Antibody Fv design against archaeal Rpo11

The target is DNA-directed RNA polymerase subunit Rpo11 from Archaea, or possibly one domain of it.

Target sequence: MKINILERSDKEIYVEMDITDMTLLHPLVEVLIRDKTVDVAEYKIGHPELDKPVLHVKTKSGKPETAIKRASKNIIETFTDLKAGFEKEF

Starting Fv, numbered sequentially along each chain: VH: EVQLVESGGGLVQPGGSLRLSCAASGFTSTGGDTHWVRQSPGKGLEWVARIIVVFDSTRYADSVKGRFTISADTSKNTAYLQMNSLRAEDTAIYYCSRTAFEVGISLAYWGQGTLVTVSS VL: DIQMTQSPILLSASVGDRVTITCRASQDIDSDLAWYQQRTNGSPRLLIYSADRLLSGVPSRFSGSRSGTDFTLTISSLQPEDIADYYCQQAYLGRSTFGAGTKVEIK

Here is the predicted structure of the unmutated complex.
């Protein structure tokens, strides 16, 4: 997946993402808004046929990219746990 | 082919107004960024403003804040710079530019520029 | 705002010379620095991004480096087509600033 960092600072980032499946953005934002270091987490897409989604993260403490990495790891671990639970039953 | 084309430059008197356009073609995204950068005759580059279109998020250089407004029309993939209360020191070539994937915050795409002359 | 002190202002060199242009940032900007070329009557052209990454299509004689807040653009063997103005740009903190520029000419 390619990304385009539209803007970055100590506490704020805007990231455009070249993704084909936007269903993972909602869980990502949900994890980010529960993160104690995060002030703002949201995504938007303009024209659904033309535009790529843009993620906006603003932090109270730490860098926004660190919070995004932590949230992504959390999602991966959640699905890894789901897979392990299914493998036990079948 | 990716292209940015500025238009709307011209001669205007001090205190006047002018609207610049930056038309984008060949881009698959209209919700991203657009920047305006100007260059006075015989001088270097000066960043003026940027918009992150999907959030309508704007920032301005202090030299133009309160006088200039950046905006965008996503249906036309066009950004605008409304310039009010123009001064002689606003005389410059105005470029629009955008970032690109993998180069991020660096300005990968540039138009040819449009000349604005503010003169009595 | 972050100030970018670019030097030299004017650089005269012979074809084949190694040429070095420097920019110093007034504070830490990580590697969020770009180098641009502007030929006479041309638009700026991105050469280097993220301090040391060469843009695809830019000749390999161009390179960038970082040491703390000091950034360097190097042309390993100056060519006649490299006559241009060169600018650094910091893009950290959302309010971009450019260096004053370096005019490169052939002796």
């Amino acid at each position: 997946m390619k990304i385009n960092i539209l803007e970055r600072s100590d506490k704020e980032i805007y990231v455009e993402m070249d993704i084909t499946d936007m269903t993972l953005l909602h869980p990502l934002v949900e994890v980010l808004i529960r993160d104690k270091t995060v002030d703002v987490a949201e995504y938007k897409i303009g024209h659904p046929e033309l535009d790529k989604p843009v993620l906006h993260v603003k932090t109270k403490s730490g860098k926004p990219e660190t919070a995004i990495k932590r949230a992504s790891k959390n999602i991966i671990e959640t699905f890894t746990d789901l897979k392990a639970g299914f493998e036990k039953e079948f | 082919e990716v292209q940015l084309v500025e238009s709307g430059g011209g001669l205007v008197q001090p205190g006047g107004s002018l609207r610049l356009s930056c038309a984008a073609s060949g881009f698959t995204s209209t919700g991203g960024d657009t920047h305006w950068v100007r260059q006075s005759p015989g001088k270097g580059l000066e960043w003026v403003a940027r918009i992150i279109v999907v959030f309508d998020s704007t920032r301005y250089a202090d030299s133009v804040k309160g006088r200039f407004t950046i905006s965008a029309d996503t249906s036309k993939n066009t950004a605008y710079l409304q310039m009010n209360s123009l001064r002689a020191e606003d005389t410059a070539i105005y470029y629009c530019s955008r970032t690109a994937f993998e180069v991020g915050i660096s300005l990968a795409y540039w138009g040819q520029g449009t000349l604005v002359t503010v003169s009595s | 705002d972050i100030q970018m002190t670019q030097s030299p202002i004017l650089l005269s060199a012979s074809v084949g010379d190694r040429v070095t242009i420097t920019c110093r940032a007034s504070q830490d900007i990580d590697s969020d620095l770009a180098w641009y070329q502007q030929r006479t009557n041309g638009s700026p052209r991105l050469l280097i991004y993220s301090a040391d990454r060469l843009l695809s299509g830019v000749p390999s004689r161009f390179s960038g480096s970082r040491s703390g807040t000091d950034f360097t653009l190097t042309i390993s063997s100056l060519q006649p087509e490299d006559i241009a103005d060169y600018y650094c740009q910091q893009a950290y903190l959302g309010r971009s600033t450019f260096g004053a520029g370096t005019k490169v000419e052939i002796k």

Every structure and outcome here is a model prediction, not an experimental result.

Step 1 makes heavy S29Y and heavy G31D, and the predicted effect on binding is a large decrease. Heavy S29 starts out hydrogen bonded to target E16, and the heavy G31 backbone to target D51. The variant cannot be placed reliably, so its contacts are unknown. Tyrosine may be too bulky here, but neither change is tested alone.

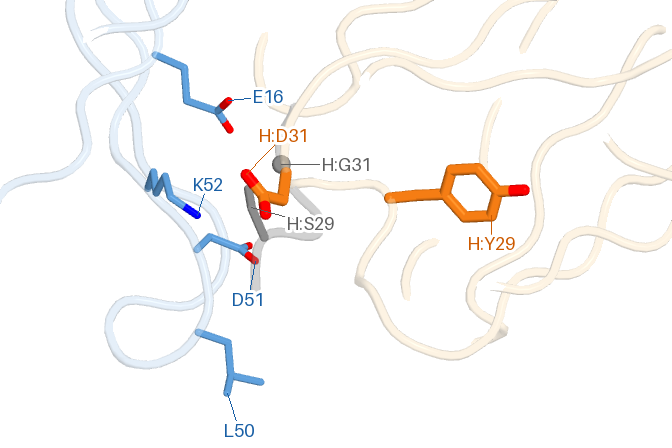
Heavy S29Y and G31D beside target E16, L50, D51 and K52, with old side chains gray, new ones orange and target residues blue. These views use one predicted model apiece and draw its polar contacts as dashes; the text counts only contacts that most of the models share.

In step 2, if the binder is given heavy G104N and light L93G, it is predicted to bind far better. Heavy G104 only grazes the target, whereas asparagine rests against target I5 and hydrogen bonds to its backbone. Light G93 gives up the leucine's contact with target S9 but keeps the backbone bond to target R8. An amide suits a strand's exposed backbone and may explain the gain, though the two changes cannot be separated. Both are carried forward.

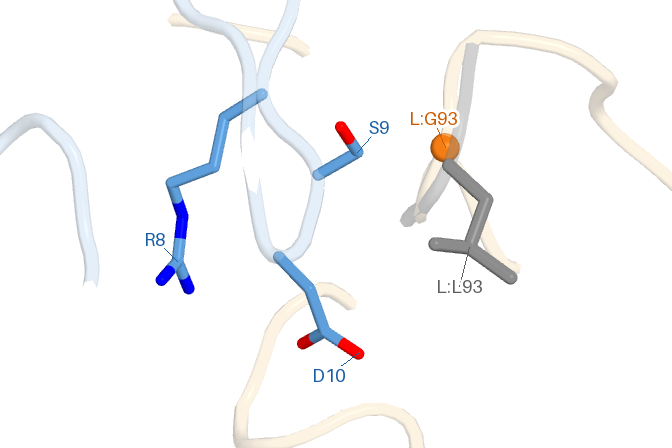
Light L93G beside target R8, S9 and D10.

Step 3, heavy G31S with heavy I105N, leaves predicted affinity about as it is. Heavy S31 loses the backbone bond to target D51. Heavy N105 loses the isoleucine's packing against target I5 and E7 but keeps its backbone bond to I5. New bonds from the heavy A100 and E102 backbones to target N4 may compensate. Neither change is kept.

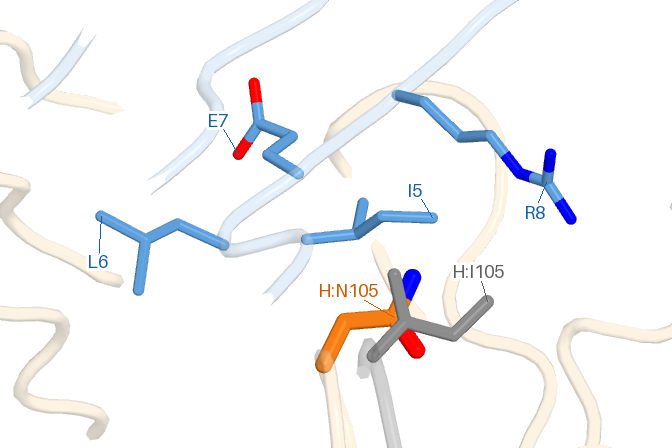
Heavy I105N beside target I5, L6, E7 and R8.

For heavy T99N and heavy N104I in step 4, predicted binding is lower than in the best design so far. Heavy N99 still hydrogen bonds to target N4 and adds contact with target L6. Heavy I104 still lies against target I5, but its hydrocarbon side chain cannot bond to the backbone there. That is a plausible cost, as is the loss of heavy D33 and I52 packing against target L6. Both changes are dropped.

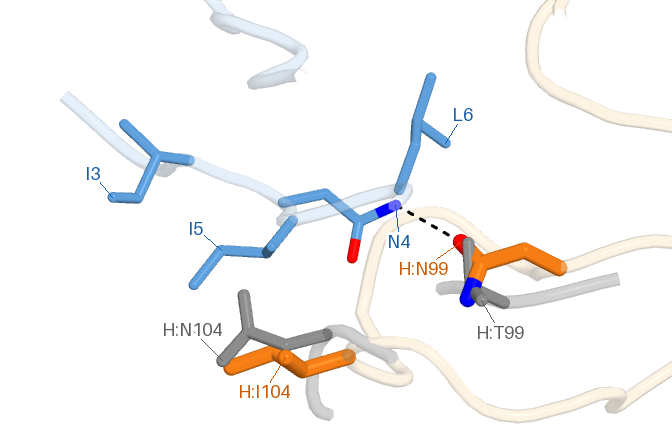
Heavy T99N and N104I beside target I3, N4, I5 and L6.

Step 5 makes heavy I105N and light I29V, and the predicted effect on binding is essentially none. Heavy N105 again sheds packing while holding the backbone bond to target I5. Light position 29 makes no lasting target contact with either side chain. The step 2 design remains the best design so far.

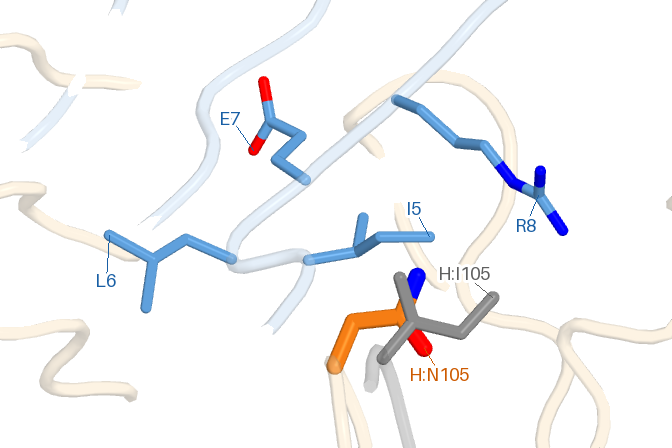
Heavy I105N with target residues I5 to R8.

In step 6, if the binder is given heavy I105N and light A91S, it is expected to bind about the same. Light position 91 only brushes target R8, as alanine or serine. Heavy N105 retains the backbone bond to target I5, which suggests that the main chain matters more here than the side chain. Neither change is kept.

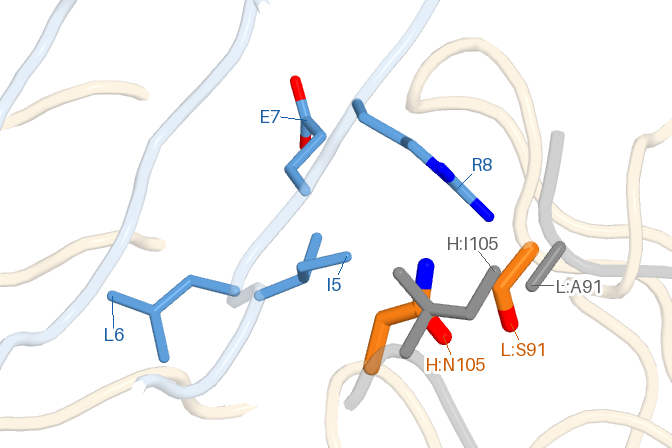
Heavy I105N and light A91S beside target I5 to R8.

Step 7, heavy D33E with heavy F55E, greatly weakens predicted affinity. Beforehand, heavy D33 touches target L6, and heavy F55 lies against target Y14, E42, Y43, K44, V54 and H56. No dependable complex emerges for the variant. Replacing a well-packed aromatic ring with a charge near target E42 is the likelier cause, although heavy D33E may contribute. Both changes are dropped.

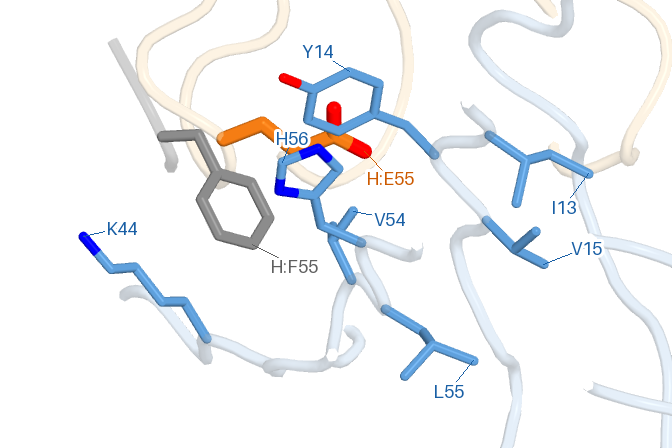
Heavy F55E laid onto the earlier design's pose, near target Y14, K44, V54 and H56.

For heavy I105F and light D32E in step 8, predicted binding is roughly steady. Heavy F105 keeps the backbone bond to target I5 without reproducing the isoleucine's packing. Light E32 preserves the salt bridge to target R8 and adds packing there, so the longer acid appears to be an adequate substitute. Neither change is kept.

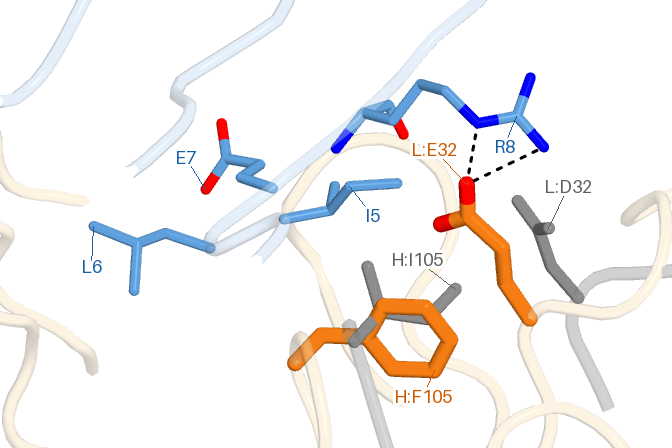
Heavy I105F and light D32E beside target I5 to R8.

Step 9 makes heavy A100H and heavy F101K, and the predicted effect on binding is a decrease. Heavy position 100 has only glancing contact with target N4 either way. Heavy F101 covers target K2, I3, N4, E16, M17 and D18, while lysine packs against just K2 and N4 and forms a salt bridge with D18. The heavy G31 bond to target D51 also disappears. One charge pair probably cannot replace the ring's broad coverage. Both changes are dropped.

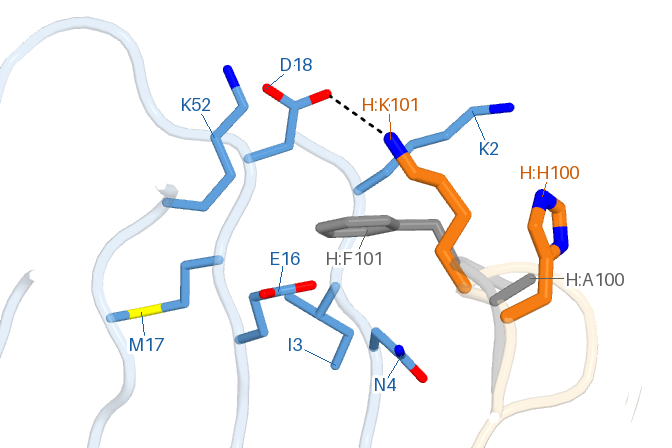
Heavy A100H and F101K near target K2, N4, E16 and D18.

In step 10, if the binder is given heavy G31D and heavy V53S, it is predicted to bind much as before. Heavy D31 trades the backbone bond to target D51 for packing against it, bringing two negative charges together at no evident net cost. Heavy position 53 has no consistent target contact before or after. Neither change is kept.

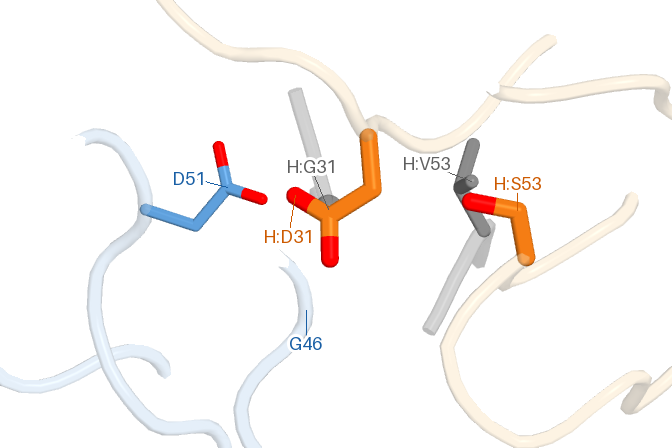
Heavy G31D and V53S with target G46 and D51.

Step 11, heavy G31E with light D32Q, improves predicted affinity. Heavy E31 loses the backbone bond to target D51 but packs against both D51 and G46, despite sharing D51's charge. Light Q32 gives up the salt bridge to target R8 and keeps only marginal contact. The heavy A100, E102 and V103 backbones gain bonds to target N4, though similar bonds appear in steps with no improvement. Glutamate's reach may help, but the contacts do not clearly explain the result. Both changes join the best design so far.

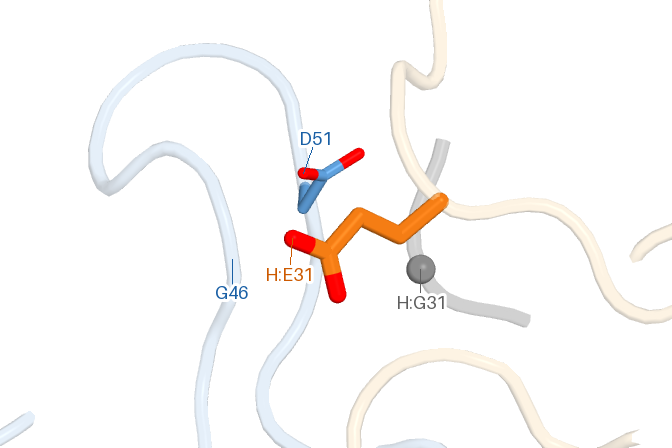
Heavy G31E beside target G46 and D51.

For heavy E102T and light Y92R in step 12, predicted binding is far lower. Before the changes, heavy E102 forms a salt bridge with target K2, while light Y92 lies along target R8 and S9 and hydrogen bonds to D10. The variant's placement is too uncertain to give contacts. Losing the tyrosine's contacts and putting a positive charge near target R8 could be responsible, but neither change is isolated. Both are dropped.

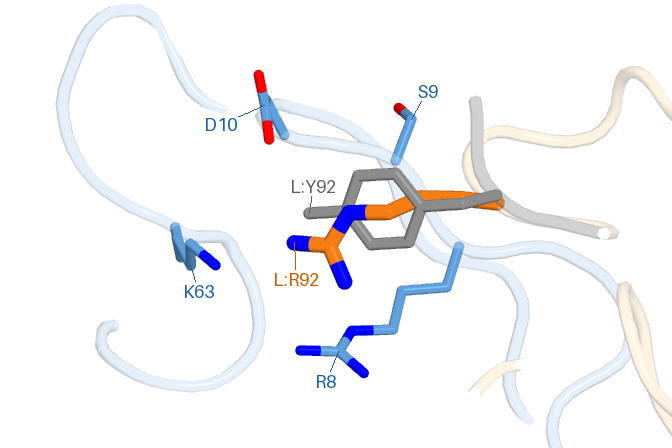
Light Y92R laid onto the earlier design's pose, near target R8, S9, D10 and K63.

Step 13 makes heavy V54G and light D30E, and the predicted effect on binding is a large decrease. Heavy V54 packs against target K44, I45 and V54, whereas glycine offers only a backbone bond to K44. Light E30 keeps the salt bridge to target R8 and adds one to K63, but loses its packing against R8 and approaches the like-charged target E65. The missing valine is a likely cost, though the light change may share the blame. Neither is kept.

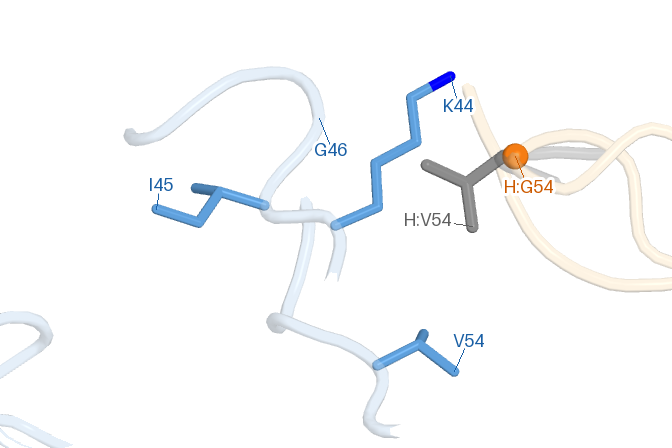
Heavy V54G beside target K44, I45, G46 and V54.

In step 14, if the binder is given heavy E31D and heavy S57Y, it is expected to bind worse. The shorter heavy D31 stays near target D51 but no longer reaches G46. Heavy Y57 packs against target E7 and Y14, and its hydrogen bond goes to E7 where the serine's goes to Y14. Heavy R50 and R59 lose their salt bridges to target E7, and R59 also loses the one to target E12, perhaps because the ring crowds them. Both changes are dropped.

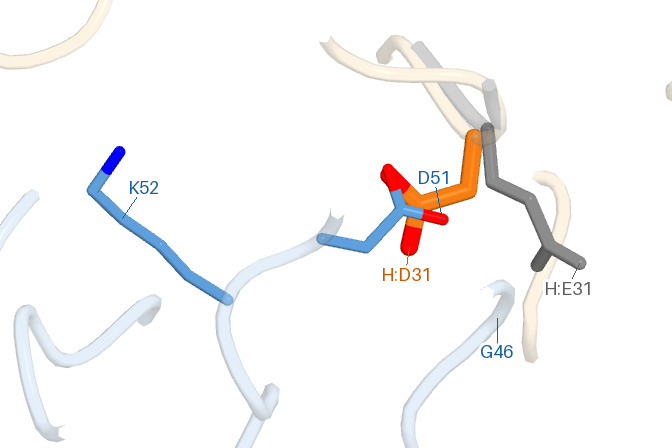
Heavy E31D beside target G46, D51 and K52.

Step 15, heavy S29E with heavy E102G, leaves predicted affinity roughly unchanged. Heavy E29 loses the hydrogen bond that serine now makes to target D51. Heavy G102 loses the packing and salt bridge with target K2 but retains the backbone bond to target N4. That salt bridge therefore seems dispensable, which points toward light Y92R as the main problem in step 12. Neither change is kept.

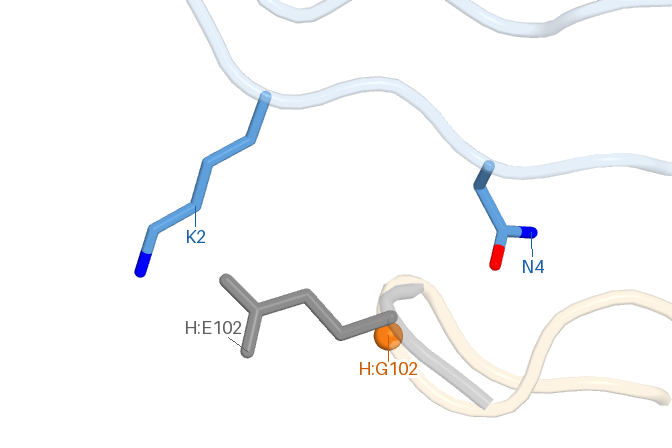
Heavy E102G beside target K2 and N4.

The best design overall comes from step 11 and carries heavy G31E, heavy G104N, light D32Q and light L93G. It is predicted to bind far better than the start, with moderate confidence in the modelled interface.

Final Fv: VH: EVQLVESGGGLVQPGGSLRLSCAASGFTSTEGDTHWVRQSPGKGLEWVARIIVVFDSTRYADSVKGRFTISADTSKNTAYLQMNSLRAEDTAIYYCSRTAFEVNISLAYWGQGTLVTVSS VL: DIQMTQSPILLSASVGDRVTITCRASQDIDSQLAWYQQRTNGSPRLLIYSADRLLSGVPSRFSGSRSGTDFTLTISSLQPEDIADYYCQQAYGGRSTFGAGTKVEIK

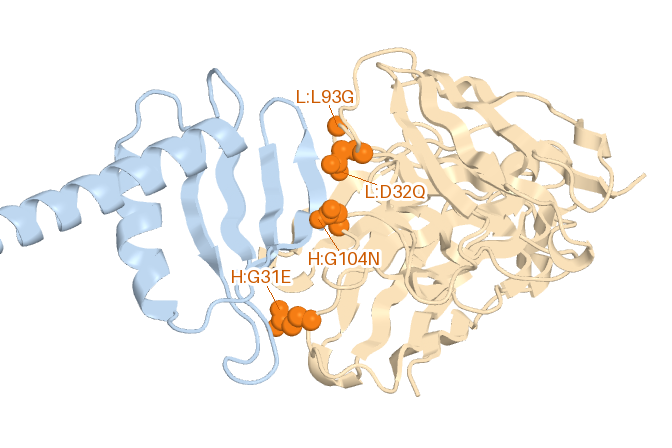
The whole final complex, with the target pale blue, the binder pale orange and side chains that differ from the start as orange spheres.

The predictions favor a binder that hydrogen bonds along target N4 to R8, through the heavy CDR3 backbone, an amide at heavy 104 and the backbone of light G93. They favor aromatic rings at heavy 55, over the patch around target Y14 and K44, at heavy 101, near target K2 and E16, and at light 92, along target R8 to D10. They also favor a compact hydrophobic residue at heavy 54, and a small one at heavy 57 with heavy R50 and R59 paired to the target's E7 and E12 patch. Heavy E31 and light Q32 are favored together.

Heavy 105 tolerates varied side chains while its backbone bond persists. Since all changes come in pairs, individual preferences are inferences, but the predictions argue against replacing the three aromatics with charged residues, stripping heavy 54 to glycine, making heavy 104 hydrophobic, or placing tyrosine at heavy 29 or 57.